The target is a ricin B lectin domain-containing protein from an unclassified Streptomyces.

Target sequence: MNRIARTAIWASALSLAGLAATAGQAQAVTGFQIQNKATGLCLAGTVDSPGHAAQIYEAPCGSSNTQRWANTKSNFVMTAGGLVSLCMSADSYGGVFTAGCGASSTWGQDWKVDSLNGSYTNFYNENKGCYLQVIGGEAACTPGWTGDSKQFRVYWG

Starting minibinder sequence: MTIDDLNEEEKEILERLIKIRDEVKEKGLSEEEAKEKFKKLREEFGGSHAKYWRIFFVFYELEKDEEYDDPKEIFVKAFLYVMSND

The predicted pose of the binder on its target:
Amino acid sequence: MNRIARTAIWASALSLAGLAATAGQAQAVTGFQIQNKATGLCLAGTVDSPGHAAQIYEAPCGSSNTQRWANTKSNFVMTAGGLVSLCMSADSYGGVFTAGCGASSTWGQDWKVDSLNGSYTNFYNENKGCYLQVIGGEAACTPGWTGDSKQFRVYWG
Amino acid sequence: MTIDDLNEEEKEILERLIKIRDEVKEKGLSEEEAKEKFKKLREEFGGSHAKYWRIFFVFYELEKDEEYDDPKEIFVKAFLYVMSND
Repeated sequence: MNRIARTAIWASALSLAGLAATAGQAQAVTGFQIQNKATGLCLAGTVDSPGHAAQIYEAPCGSSNTQRWANTKSNFVMTAGGLVSLCMSADSYGGVFTAGCGASSTWGQDWKVDSLNGSYTNFYNENKGCYLQVIGGEAACTPGWTGDSKQFRVYWG
Repeated sequence: MTIDDLNEEEKEILERLIKIRDEVKEKGLSEEEAKEKFKKLREEFGGSHAKYWRIFFVFYELEKDEEYDDPKEIFVKAFLYVMSND
């Protein structure tokens, strides 16, 4: 049985940094969180299962490195990848996952965002023509820009 | 998640998705016509959009190795449109 990485991740959050570091790393963690307006939760990625199995999900906003992102031009890179650049990616089926930046020409990794200043805004995937959304605790990329589930803010917590 | 993980209602919905996919291709449905099929499906079975997204992932796994042709694009866009709105 393929683990449903998209939904099983609430098991989630054993910190890769070890037990003592989790709370302390909240102050030292590089990158910003991406918080959904509809749920108040933060987007988190998966390190161990690159490609489609590495579905992006949402979790309580906290200190985990898997919910920390950096913006490089049009890309949103999950900082938990360390030396491995893992980009927020979309496919033609509306899936949103972490994958190696530039690893496939068929994955959409170019996102347009009007503001990174903490205001709620859309994340538009230029490659697939869809808007980032949270559905059932998971990230998706779907048509249409309206609704709180499609509103995200960059949060420096 | 695989077909074996779906309950009877979820399997019925999956069968309806497959029938709609086939209808889009065989009858040349427009995106608007496909949207109407998905709206009626959602009315019939109810539930939140998350319910349909779960089942769609199973459909995706069945279809991912097949050609992504124009009828499939119409089907996918119509599905995602209907299931992204409340």

Every structure and effect on binding described here was computed rather than measured.

## Y60R

Y60R, in the binder's third helix, was predicted to strengthen binding greatly. The starting design could not be placed reliably on the target, whereas this mutant docked with R60 against target Y93. Arginine's long side chain and flat, charged tip can lie along an aromatic ring, which may explain the gain. This mutant became the parent sequence.

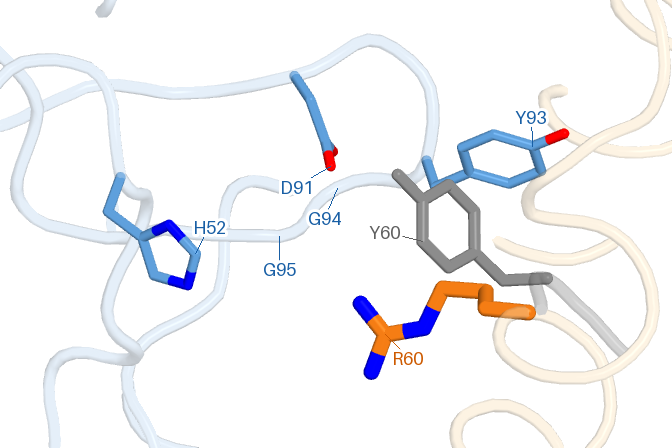
Y60R near target D91, Y93 and G94, with the old side chain in gray, the new one in orange and target residues in blue. The close-ups each come from a single predicted structure, whose polar contacts are dashed; the text goes by what most predictions agree on, which may be fewer bonds.

## N85L

N85L, in the binder's C-terminal loop, lowered predicted affinity. The asparagine had grazed target Q133, P143 and K150, while leucine found no lasting partner, perhaps because that patch is partly polar. Binder W53 also lost its hydrogen bond to target E138. New contacts, from binder R60 to target D91 and binder L80 to target G94, did not compensate.

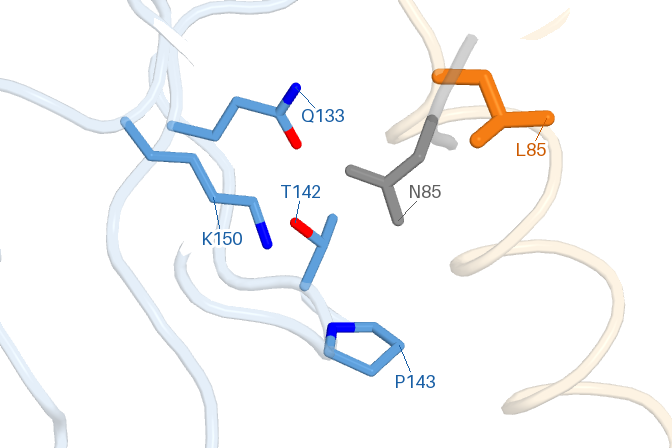
N85L with target Q133, T142, P143 and K150.

## H49Y

With H49Y in the third helix, the design ranked far lower. Histidine had rested against target I135, but the tyrosine mutant had no dependable binding mode. The larger ring may have been hard to accommodate.

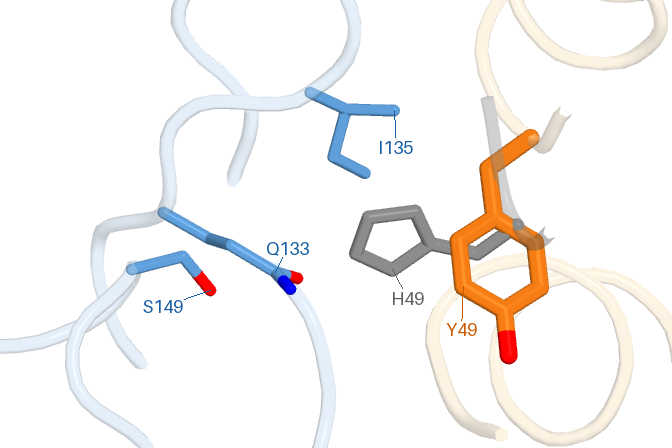
H49Y beside target Q133, I135 and S149.

## Y68L

Y68L, in the loop between the binder's third and fourth helices, was expected to hurt. Leucine still lay against target S92 and Y93, but could not replace the tyrosine's hydrogen bond to the S92 backbone. Hydrogen bonds from binder W53 to target E138 and binder K72 to target Y93 disappeared too. Nonpolar contact alone seemed a poor substitute here.

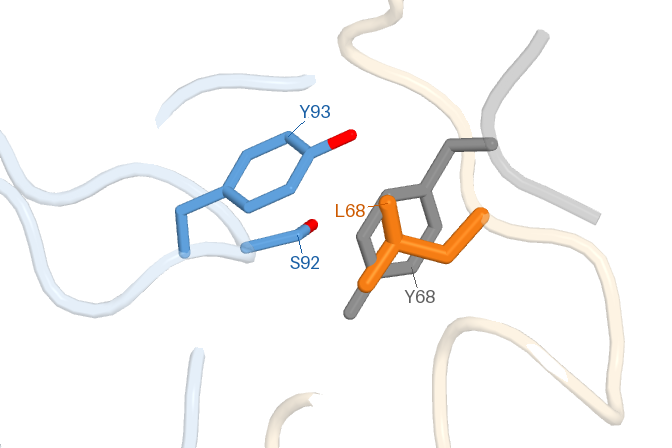
Y68L with target S92 and Y93.

## Y68Q

Y68Q made predicted affinity fall sharply. Where tyrosine had engaged target S92 and Y93, glutamine left the binder's placement uncertain. Glutamine can form hydrogen bonds, so this result and the leucine mutant together suggest that the site favors tyrosine's combination of ring, reach and hydroxyl.

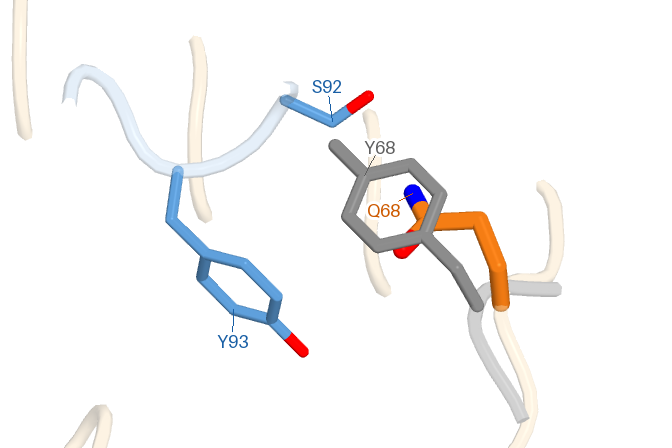
Y68Q with target S92 and Y93.

## A50L

A50L, in the third helix, gave a much poorer predicted binder. Alanine had only brushed target I135 and G136. Leucine made fuller contact with both, and binder R60 gained a salt bridge to target D91. However, binder W53 lost its contact with target G94 and its hydrogen bond to target E138. The added bulk may have displaced this tryptophan, one helical turn away.

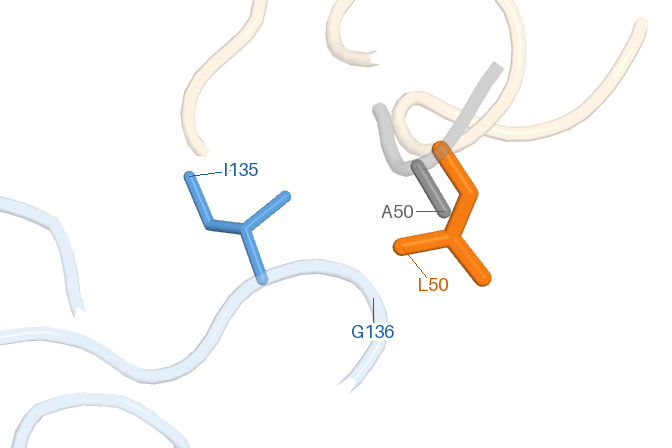
A50L next to target I135 and G136.

## A50G

A50G ranked below the parent sequence. Glycine kept alanine's light touch on target I135 and G136, but binder H49 no longer leaned on I135. Glycine tends to loosen helices, so alanine may be the useful compromise: small, yet supportive of the helix.

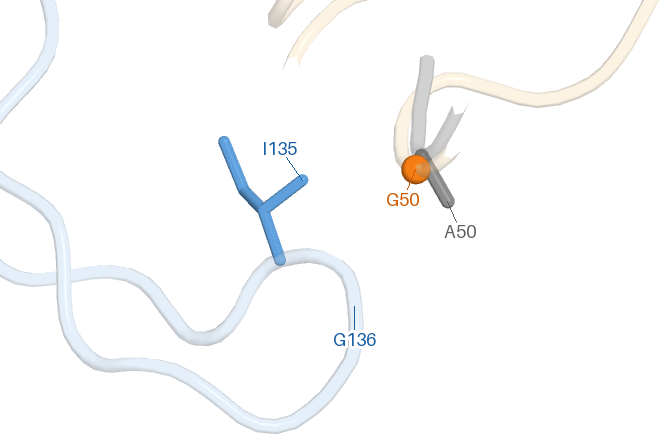
A50G next to target I135 and G136.

## S84Q

S84Q, in the fourth helix, was predicted to weaken binding substantially. Serine had sat against target T142 while its backbone hydrogen-bonded to target Q133. With glutamine, no convincing complex emerged, possibly because such a close approach leaves little room for a longer side chain.

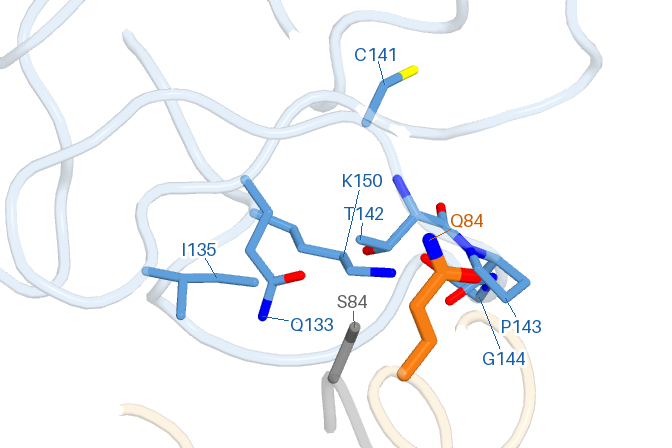
S84Q overlaid on the parent's pose, near target Q133, T142 and P143.

## L80Y

After L80Y, also in the fourth helix, predicted affinity dropped steeply. Leucine had made a nonpolar contact with target P143, whereas the mutant lacked a well-defined position on the target. A longer, more rigid side chain may not fit there.

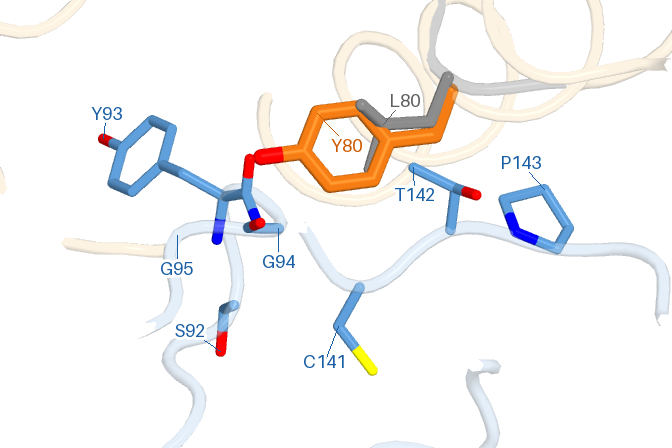
L80Y overlaid on the parent's pose, near target G94, T142 and P143.

## F57K

F57K, in the third helix, produced a far better predicted binder. Phenylalanine had hardly reached target E138, but lysine lay against it and formed a salt bridge. Binder R60 also paired with target D91. Two positive side chains now met two acidic ones, a plausible reason for the gain. The parent sequence became Y60R+F57K.

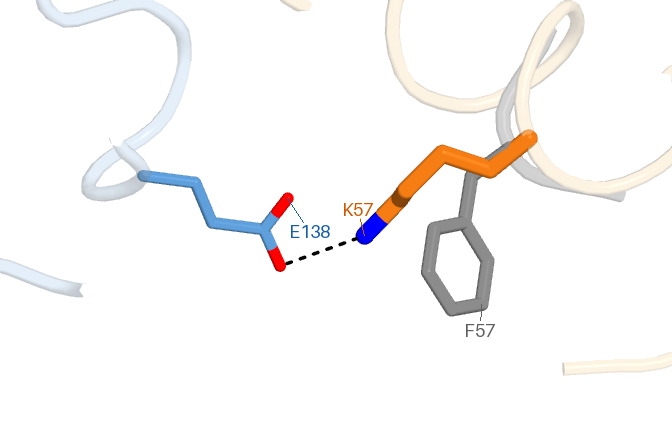
F57K beside target E138.

## F59W

With F59W in the same helix, predicted affinity rose. Phenylalanine had made no consistent contact with the target, while tryptophan reached target Y93. Its larger ring system probably spanned a gap that phenylalanine could not. The mutation was kept, making the parent sequence Y60R+F57K+F59W.

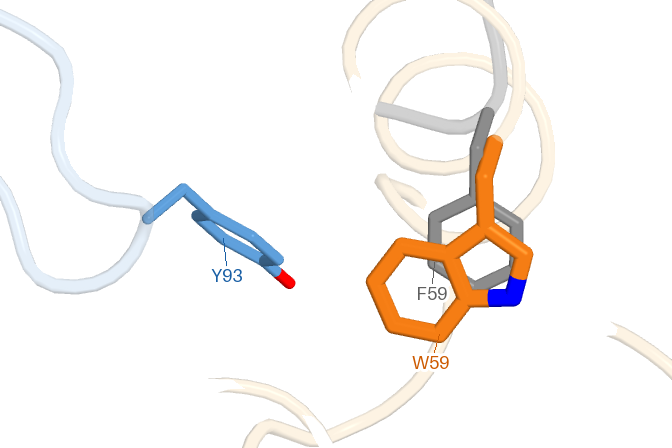
F59W beside target Y93.

## Y81E

Y81E, in the fourth helix, was expected to hurt badly. Tyrosine had rested on target P143, and the glutamate mutant could not be positioned with any certainty. Aromatic rings pair well with proline, whereas a negative charge is probably costly against that nonpolar surface.

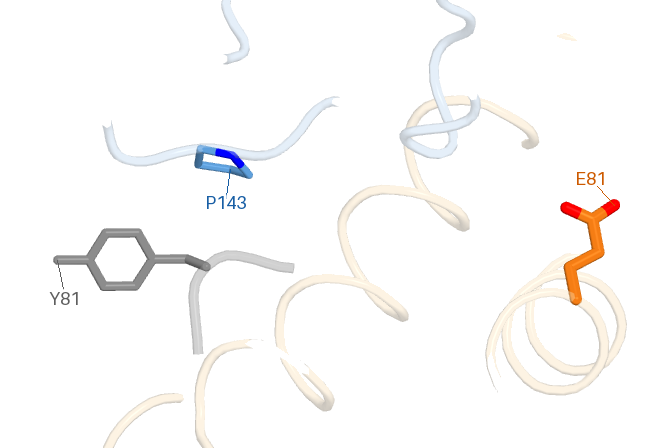
Y81E overlaid on the parent's pose, with target P143.

## Y68G

Y68G reduced predicted affinity. Without the tyrosine, this loop position lost its hydrogen bond and packing with target S92 and only skimmed target Y93. That target ring also lost its contact with binder W59 and its hydrogen bond with binder K72. Binder R60 gained a hydrogen bond to the target Y93 backbone, and binder K57 settled against target E138, but these apparently fell short of repaying the loss.

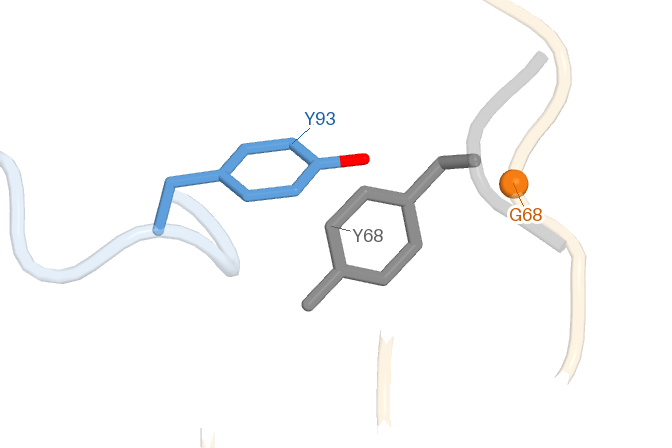
Y68G near target Y93, with the parent binder overlaid on the mutant's pose.

## Y81V

The Y81V mutant was a poorer predicted binder. Valine still met target P143, but contacts from binder F56 to target Y93 and binder L80 to target T142 were lost, as was binder N85's hydrogen bond to the P143 backbone. Binder H49 and K57 gained packing with target I135 and E138, respectively. The short, branched side chain may have changed how the binder sat.

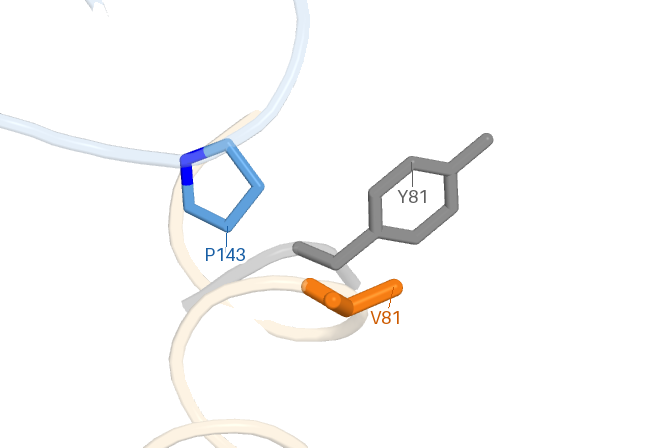
Y81V with target P143.

## Y81Q

Y81Q was predicted to weaken binding. Glutamine retained the contact with target P143, yet binder N85 lost its hydrogen bonds to the target's P143 backbone and K150. As with valine, simply touching the proline seemed insufficient, and tyrosine's broad ring may help hold the neighboring loop in place.

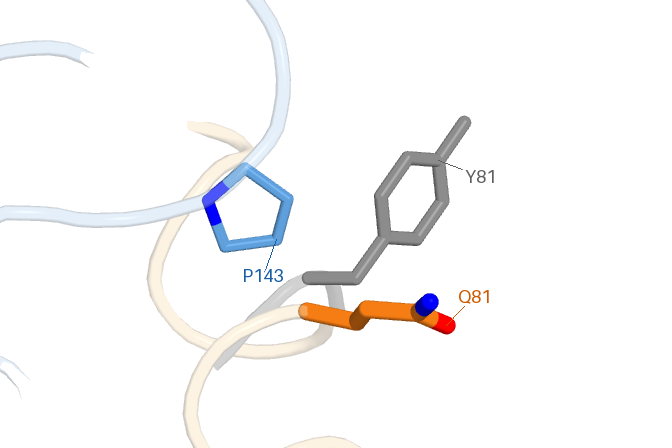
Y81Q with target P143.

## What this target wants from a binder

The best design was Y60R+F57K+F59W, which ranked far above the start and had a confidently predicted interface.

Final sequence: MTIDDLNEEEKEILERLIKIRDEVKEKGLSEEEAKEKFKKLREEFGGSHAKYWRIFKVWRELEKDEEYDDPKEIFVKAFLYVMSND

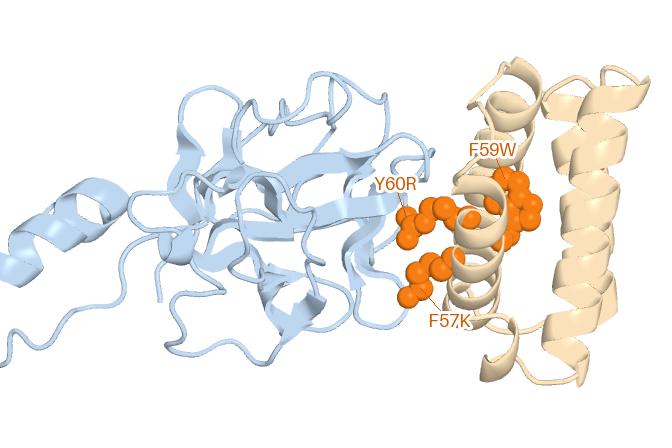
The whole final complex, with the target in pale blue, the binder in pale orange and side chains that differ from the start as orange spheres.

The predictions favor a binder that surrounds target Y93. In the final model, binder F56, W59, R60, Y68, K72 and V76 all touched it. Tryptophan was preferred to phenylalanine at binder position 59, and tyrosine at 68, which also hydrogen-bonded to the target S92 backbone, outranked leucine, glutamine and glycine.

They also favor long, positive side chains over the original aromatics at binder positions 57 and 60, opposite target E138 and D91. Nearby, binder W53 contacted target G94, I135 and A140 and hydrogen-bonded to E138. It was never mutated, but several lower-ranked mutants lost that bond.

Around target T142 and P143, the preferred binder residues were leucine at 80, tyrosine at 81, a small serine at 84 and a hydrogen-bonding asparagine at 85. The predictions argue against added bulk at binder positions 49, 50, 80 and 84, glycine at 50, leucine at 85, and giving up the ring at 81, especially for a negative charge.